Minibinder design against a DUF2190 domain-containing protein

Target sequence: MPPHMGSIETLKDTAVLTGTVAERRFITLANAQAGLDGVVKGISAMAGVAGDAIPYVAVGIVDMIAGAEIAAPGLVVSDANGQPIAKAANVNVAGLALNAAPIGGRVRILIR

Starting binder: DYLSEKEFDKEVLKLFRELAKLSPKDAKKFFEWWKKQYKNKLSPEQQQIIEELGYAFLYGKIKWEAFEKFFGV

A model of the two together, with the target as the first chain:
Amino acid sequence: MPPHMGSIETLKDTAVLTGTVAERRFITLANAQAGLDGVVKGISAMAGVAGDAIPYVAVGIVDMIAGAEIAAPGLVVSDANGQPIAKAANVNVAGLALNAAPIGGRVRILIR
Amino acid sequence: DYLSEKEFDKEVLKLFRELAKLSPKDAKKFFEWWKKQYKNKLSPEQQQIIEELGYAFLYGKIKWEAFEKFFGV
């Protein structure tokens, strides 16, 4: 784990996965890695595959990798890979980005 | 006794609603005062979240409207 990828976790829970999820990706209510504009319940704390029980952050601030440029702090949604992108016409808010970041950059995501 | 998740959300909205009304200088002073008043009511994790939100709001220019939408009011 890179030394600057951290989290502040006020609520964690366990998900029995229904598919493959990478670490620090949005997880849906169906316990899968979120797709574009997916309905997110949390952020994976570790990677896993279908049938695995993994921890996820339900409430807290999690460092994630931006799936596209986030030009300013603000609302984010999941992209096709479960990564944060700036909300535009999308409706399923996944979190609140606390900093701007280029594509591939570190972004602090508040999730609740 | 720390604030519950719902109480924390309500207090966060109250705080940032007040910060949004103030000049940047007065907002910083109010935020420091507020942190002192709530020191014993916030868990260590809640305190860290408040610090991150305060910094993002006061220096990162997160708009009040984004806070309002995010917390569901």
């Amino acid at each position: 784990m890179p030394p600057h990828m951290g989290s502040i976790e006020t609520l964690k829970d366990t998900a029995v996965l229904t598919g493959t999820v990478a670490e620090r990706r949005f997880i849906t209510l169906a316990n899968a890695q979120a797709g574009l504009d997916g309905v997110v319940k949390g952020i994976s704390a570790m990677a896993g595959v279908a049938g695995d029980a993994i921890p996820y952050v339900a409430v807290g601030i999690v460092d994630m990798i931006a799936g596209a440029e986030i030009a300013a702090p603000g609302l984010v949604v999941s992209d096709a890979n479960g990564q944060p992108i700036a909300k535009a016409a999308n409706v399923n808010v996944a979190g609140l980005a606390l900093n701007a970041a280029p594509i591939g950059g570190r972004v602090r995501i508040l999730i609740r | 006794d720390y604030l519950s998740e719902k109480e924390f959300d309500k207090e966060v909205l109250k705080l940032f609603r007040e910060l949004a009304k103030l000049s940047p200088k007065d907002a910083k002073k109010f935020f420091e005062w507020w942190k002192k008043q709530y020191k014993n009511k916030l868990s260590p994790e809640q305190q860290q979240i408040i610090e991150e939100l305060g910094y993002a709001f006061l220096y990162g220019k997160i708009k009040w409207e984004a806070f309002e939408k995010f917390f569901g009011v």

Every structure and binding outcome here came from prediction, not measurement.

Trial 1. The binder variant with Q48K in helix 3 and A66P in helix 4 showed reduced predicted binding to the target. Neither it nor the starting binder could be placed reliably on the target, so no contacts explained the decline, though proline often disrupts a helix. The starting binder remained the working design.

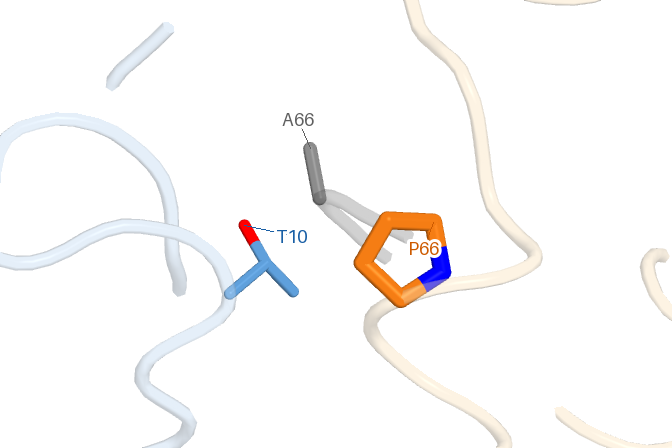
A66P near target T10, with the old binder laid onto the new pose, the old side chain in gray, the new one in orange and the target's residues in blue. Dashes in these pictures mark polar contacts in a single prediction; only those that persist from model to model count as bonds in the text.

Trial 2. Together, Q48K and the loop change K61G pushed predicted binding upward. The binder now had a credible position on the target, with its K48 against target I8 and its G61 grazing target P73. Lysine's long carbon chain may have suited the isoleucine, or glycine may have let the loop turn more easily, but neither change was isolated. Both entered the working design.

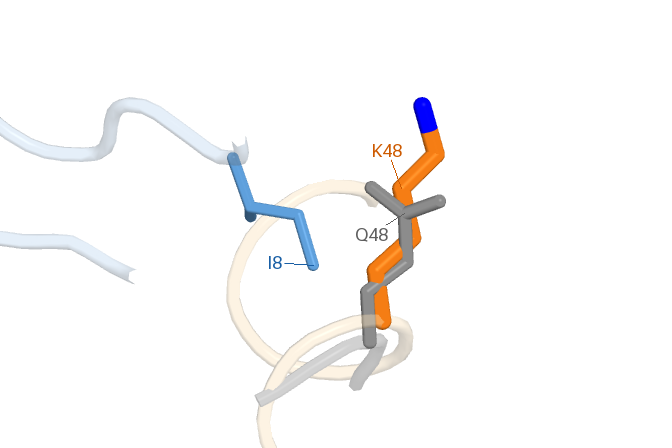
Q48K on the binder, shown with target I8.

Trial 3. When E5Q was introduced into helix 1 of the working design, predicted binding held steady. Binder E5 had only brushed target T10 and V59, whereas Q5 rested against V59. Neither the lost charge nor the closer contact appeared to matter much, and the change was not kept.

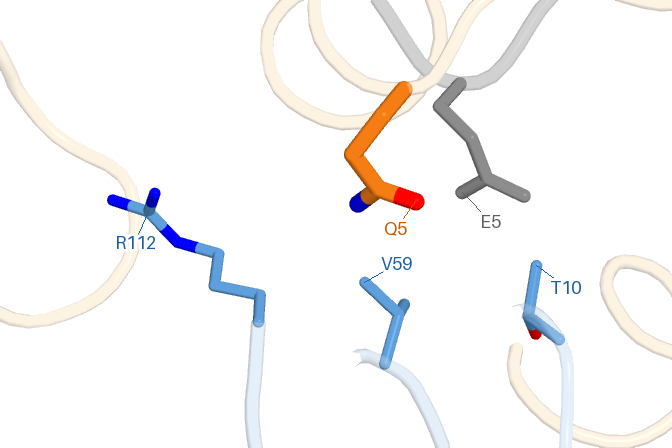
E5Q with target T10, V59 and R112.

Trial 4. With F71A made in helix 4, the binder was predicted to bind far worse. Its F71 ring had lain against target L110 and R112, and the variant had no dependable binding position. A phenyl ring can cover both a leucine and the long side chain of an arginine, which alanine's methyl group was probably too small to do.

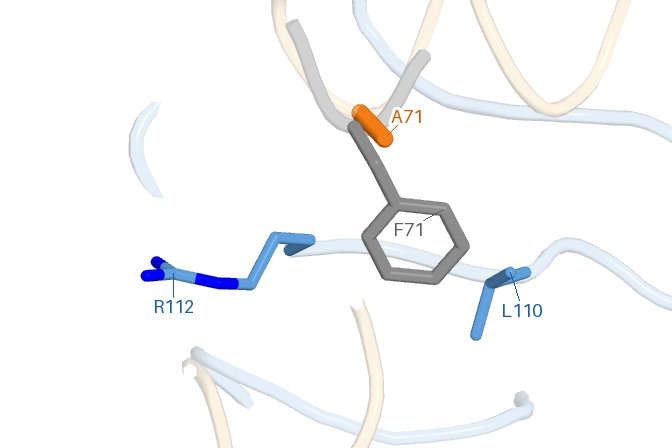
F71A with target L110 and R112.

Trial 5. The A66P variant showed greatly reduced predicted binding. Binder A66 had made only glancing contact with target L75 and L96, yet replacing it left the whole complex uncertain. The likely cause lay in the backbone: proline lacks the amide hydrogen used in helical hydrogen bonds, and may have distorted helix 4, which carried the binder's F71.

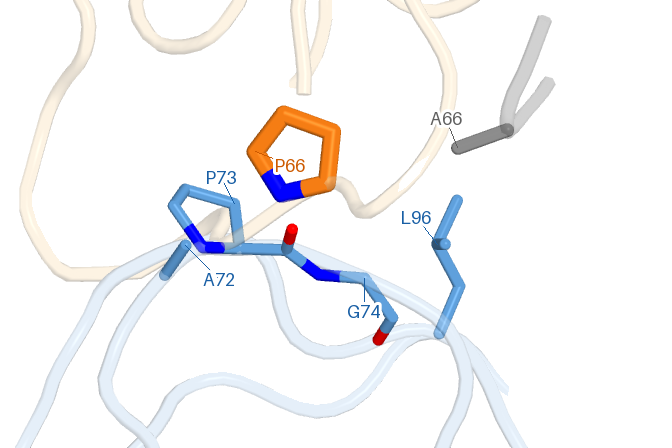
A66P laid onto the earlier design's pose, with target A72, P73, G74 and L96.

Trial 6. The helix 3 changes E52F and L53Y pushed predicted binding sharply downward. Binder E52 had leaned on target I61 and formed a salt bridge with target R108, while binder L53 had sat against target L98 and L110. The variant could not be placed with confidence. Phenylalanine could not preserve the charge pair, and tyrosine may have been too bulky or polar for the leucine patch, so either could have been responsible.

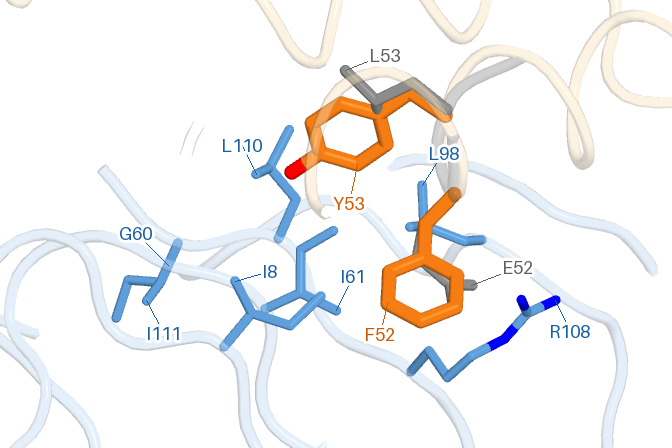
E52F and L53Y laid onto the earlier design's pose, with target residues including I61, L98, R108 and L110.

Trial 7. When F70Q was introduced into helix 4, predicted binding declined steeply. Binder F70 had nestled among target L75, V93, G95, L96, L110, I111 and R112, a largely hydrophobic surface built mostly from strands. With glutamine there, no reliable complex emerged. A flexible, polar amide was presumably a poor substitute for a broad nonpolar ring in those surroundings.

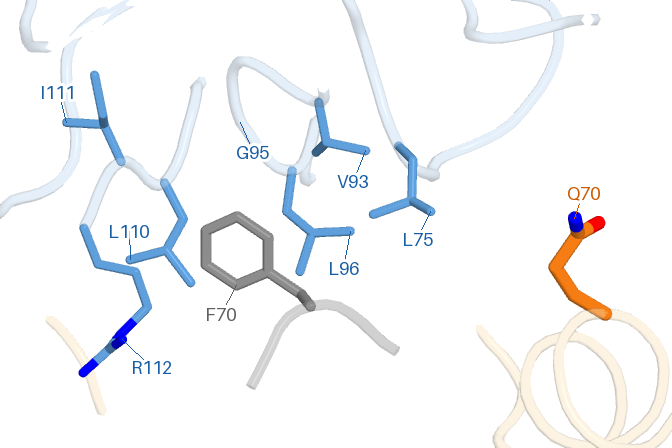
F70Q laid onto the earlier design's pose, with target residues including L75, V93, L96 and L110.

Trial 8. With I62F in the loop and A66V in helix 4, the binder was expected to bind far worse. Its I62 had covered target P73 and L96, with its A66 just reaching target L75 and L96, and the variant's placement was uncertain. Both changes added bulk near the same patch, and valine favors helices less than alanine does, so crowding and a weakened helix were both plausible.

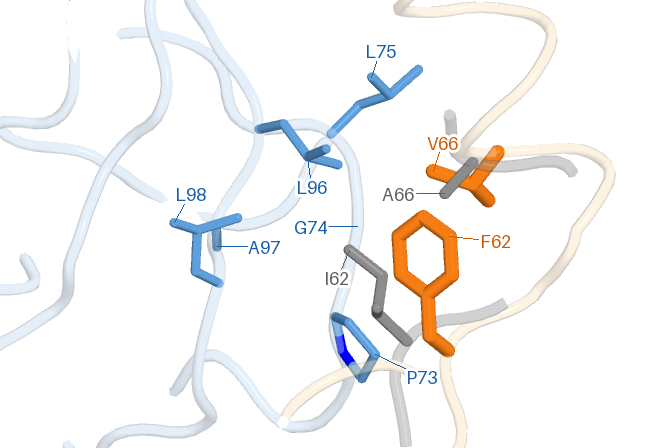
I62F and A66V with target residues including P73, L75, L96 and L98.

Trial 9. The variant with E45F in helix 3 and F70L in helix 4 showed much weaker predicted binding. Binder E45 had touched target T10, and binder F70 had occupied the hydrophobic patch around target L96 and L110. No trustworthy arrangement remained. Leucine may have lacked the ring's size and flat shape, although the accompanying E45F prevented a firm conclusion.

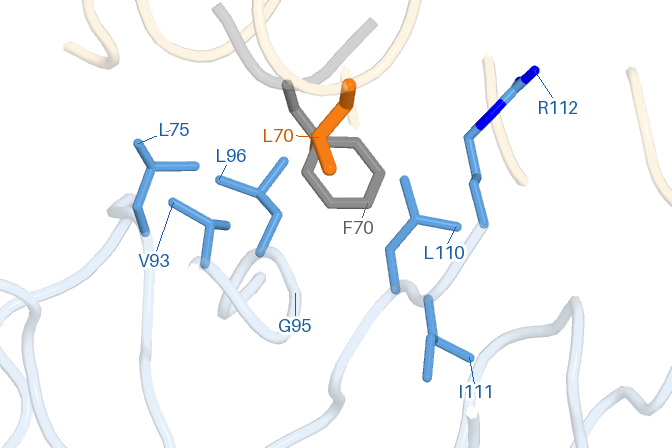
F70L with target residues including L75, L96, L110 and I111.

Trial 10. In combination, E52Y and A56I in helix 3 pushed predicted binding downward. Binder E52 had met target I61 and paired with target R108, and the binder's small A56 had fitted against target L98. The variant's position was too uncertain to assign contacts. Loss of the negative charge, crowding by the branched isoleucine, or both could have accounted for the decline.

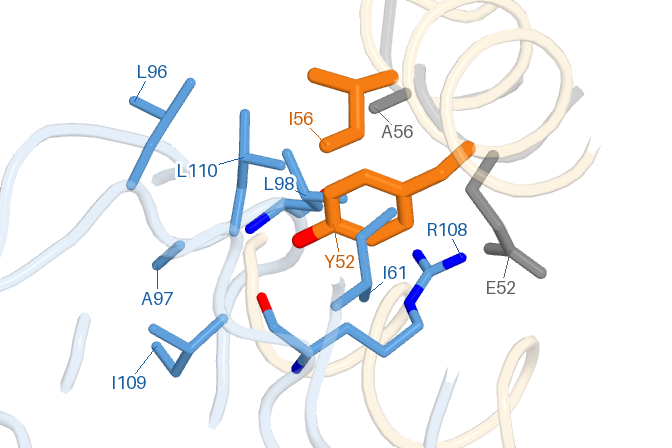
E52Y and A56I laid onto the earlier design's pose, with target residues including I61, L98 and R108.

Trial 11. When D9S in helix 1 and F70A in helix 4 were introduced, predicted binding fell a long way. The changes removed the carboxylate that had formed a salt bridge with target R112 and the ring that had packed against that arginine and the nearby hydrophobic patch. The binder no longer had a well-defined position, and the cost of each loss could not be separated.

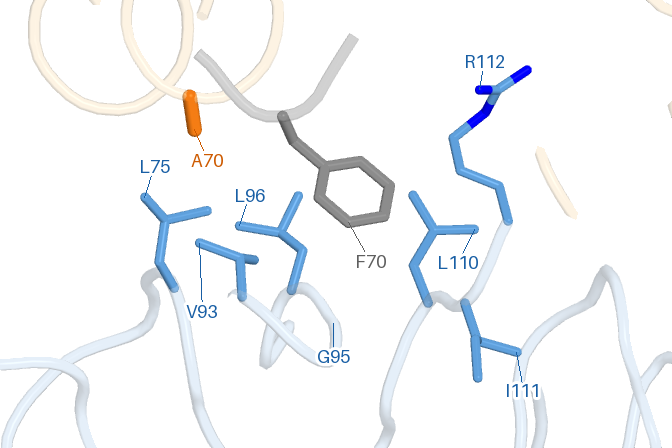
F70A laid onto the earlier design's pose, with target residues including L96, L110 and R112.

Trial 12. With I62V and F70K made, the binder was predicted to bind much worse. Valine shortened the loop side chain that had reached target P73 and L96, while lysine put a positive charge where binder F70 had faced nonpolar target residues and target R112. No convincing complex formed in the prediction. Trial 7 made the lost ring a likely cause, but I62V may have contributed.

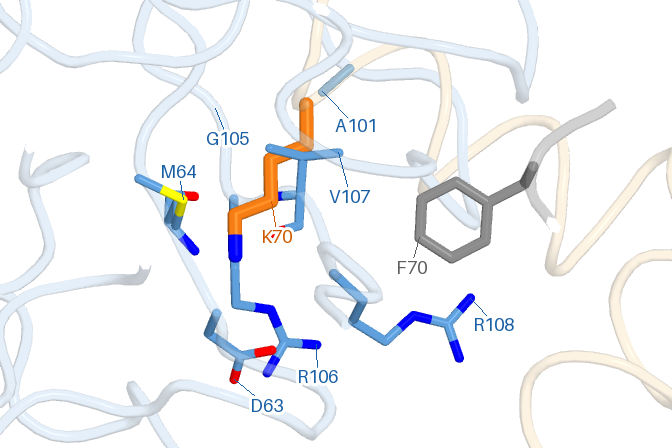
F70K laid onto the earlier design's pose, with target residues including D63, M64, R106 and R108.

Trial 13. The variant with E5Q in helix 1 and F67I in helix 4 showed greatly improved predicted binding and became the working design. Binder Q5 skimmed target V59 and R112, where E5 had skimmed target T10 and V59, and binder position 67 had no lasting target contact before or after. Elsewhere, binder E52 gained packing against target R108. Because E5Q alone had been neutral in trial 3, the gain probably required F67I, by itself or with Q5. Direct contacts explained little, though the binder's helices may have settled together differently.

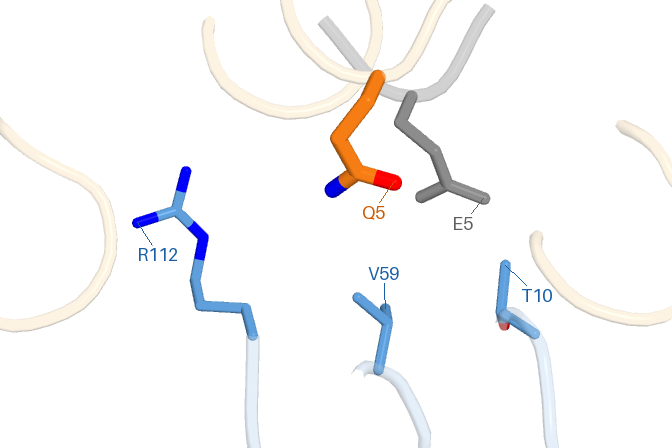
E5Q on the binder, shown with target T10, V59 and R112.

Trial 14. Together, K48R in helix 3 and W64Y in helix 4 pushed predicted binding downward. Binder R48 lay against target I8 just as K48 had, and neither aromatic residue at binder position 64 touched the target consistently. However, binder E52 lost its new packing against target R108. This suggested an indirect shift that could not be assigned to either change.

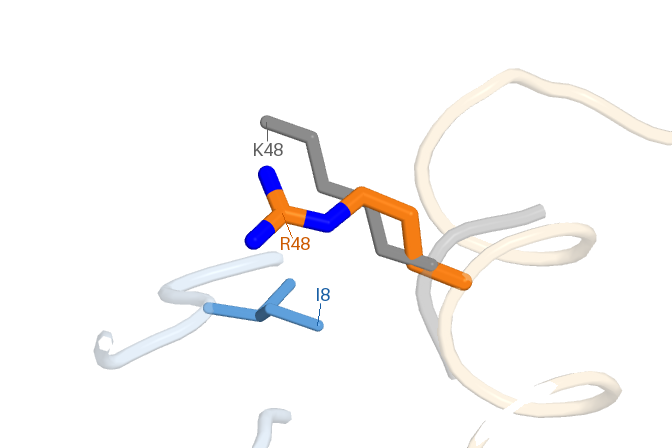
K48R with target I8.

Trial 15. When E45Q and A56L were introduced into helix 3, predicted binding declined sharply. Both positions kept their partners, target I8 and L98 respectively. Between them along the helix, binder I49 lost its packing against target I61, and binder E52 lost its packing against target I61 and R108. The larger leucine may have propped the helix away from the target, consistent with the decline involving A56I, but neither enlargement was tested alone.

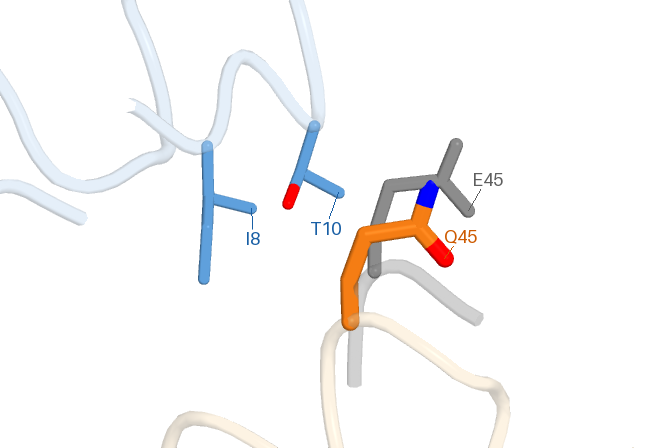
E45Q with target I8 and T10.

Trial 16. With D9V made in helix 1, the binder was expected to bind far worse. Its salt bridge to target R112 disappeared, and V9 found no stable contact in exchange. Packing also vanished between binder E45 and target I8, and between binder E52 and target R108. This single change suggested that the charge pair helped to seat the whole binder.

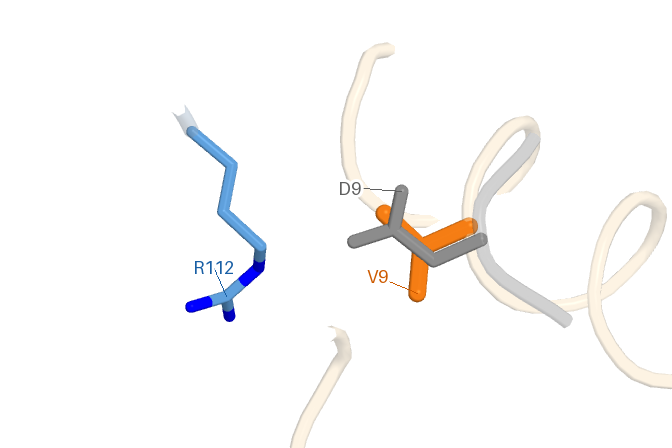
D9V with target R112.

Trial 17. The variant with I62E and F70A showed greatly reduced predicted binding. Binder I62 had rested on target P73 and L96, and binder F70 had by now added a backbone hydrogen bond with target R112 to its hydrophobic contacts. The variant could not be positioned reliably. A charge facing a nonpolar patch and the removal of the ring were both plausible causes.

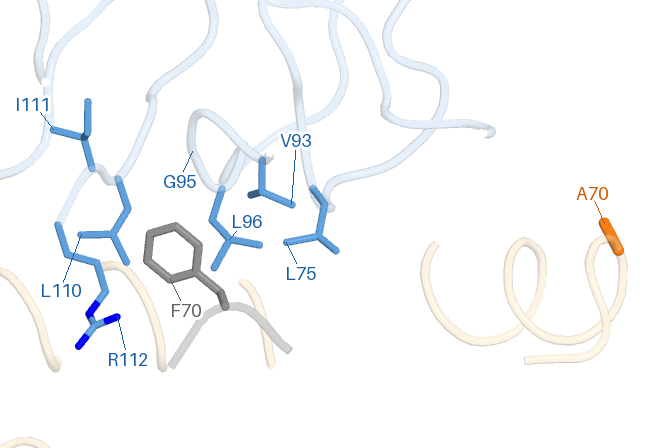
F70A laid onto the earlier design's pose, with target residues including L75, V93, L96 and R112.

Trial 18. The loop change I62L pushed predicted binding upward and joined the working design. Leucine kept the contacts with target P73 and L96, while binder Y55 gained packing against target M1 and a hydrogen bond to its backbone. Leucine matches isoleucine in size but branches farther from the main chain, which may have let the loop and neighboring helix 3 sit more favorably.

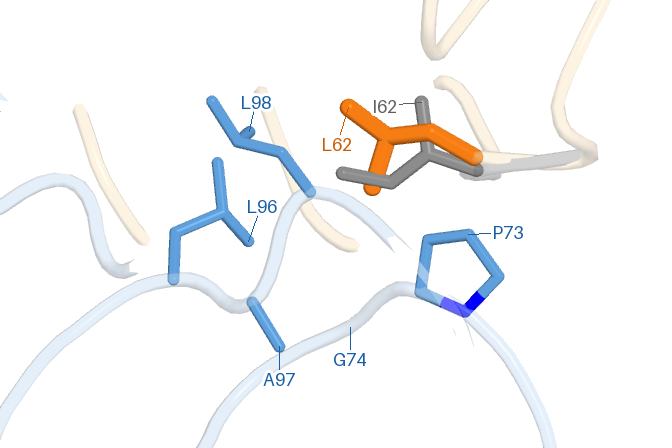
I62L with target P73, G74, L96, A97 and L98.

Trial 19. When E52Y was introduced into helix 3 of the working design, predicted binding declined. Tyrosine still lay against target I8, I61 and R108, but lost the salt bridge to R108 and the contacts with target P3 and H4. Binder Y55 also lost its packing against target M1 and P2 and its hydrogen bond to M1. Aromatic packing apparently could not replace glutamate's charge and fit, and the change was dropped.

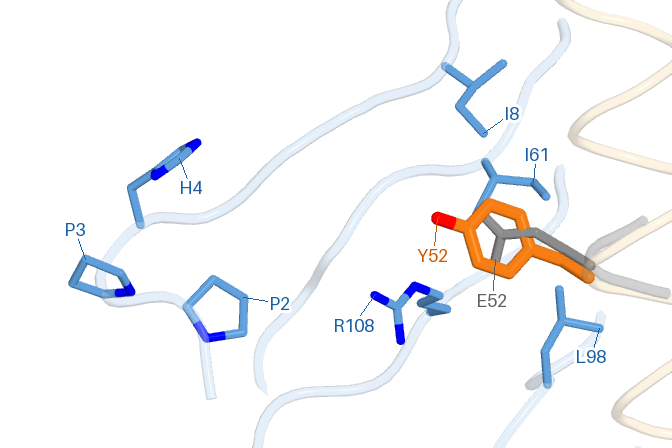
E52Y with target residues including P3, H4, I8, I61 and R108.

The best design was that of trial 18, which carried E5Q, Q48K, K61G, I62L and F67I. It had a confidently modelled interface and was predicted to bind far better than the starting binder.

Final binder: DYLSQKEFDKEVLKLFRELAKLSPKDAKKFFEWWKKQYKNKLSPEQQKIIEELGYAFLYGGLKWEAIEKFFGV

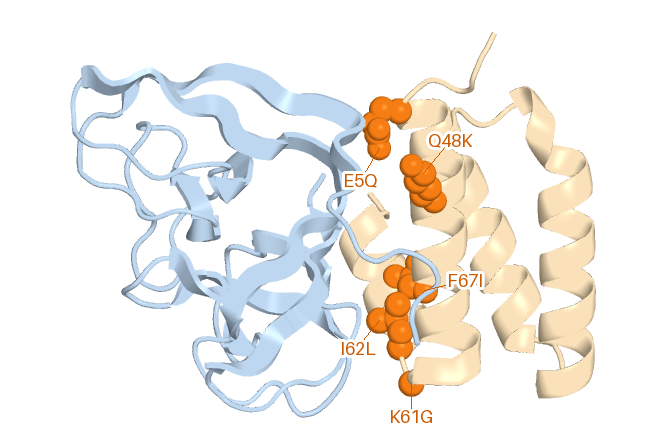
The whole final complex, with the target in pale blue, the binder in pale orange and the side chains that differ from the start as orange spheres.

The predictions favored a hydrophobic center supported by two salt bridges. Phenylalanines at binder positions 70 and 71 covered the target surface around L96, L110 and R112, while the binder's acidic D9 and E52 paired with target R112 and R108 respectively. A single change at each of these four positions weakened predicted binding.

Around that center, the predictions preferred leucine to isoleucine at binder position 62, facing target P73 and L96. Along binder helix 3, E45, K48 and I49 met target I8, E51 and Y55 hydrogen-bonded to target H4 and M1 respectively, and the small A56 fitted against target L98, though none of these was changed alone. Binder G61 and I67 also arrived in favorable pairs of changes, despite little or no target contact.

The predictions argued most clearly against removing either phenyl ring, giving up either salt bridge, or placing proline at binder position 66. With less certainty, since the changes came in pairs, they also disfavored extra bulk at binder positions 53 and 56, and a charged, aromatic or shorter side chain at position 62.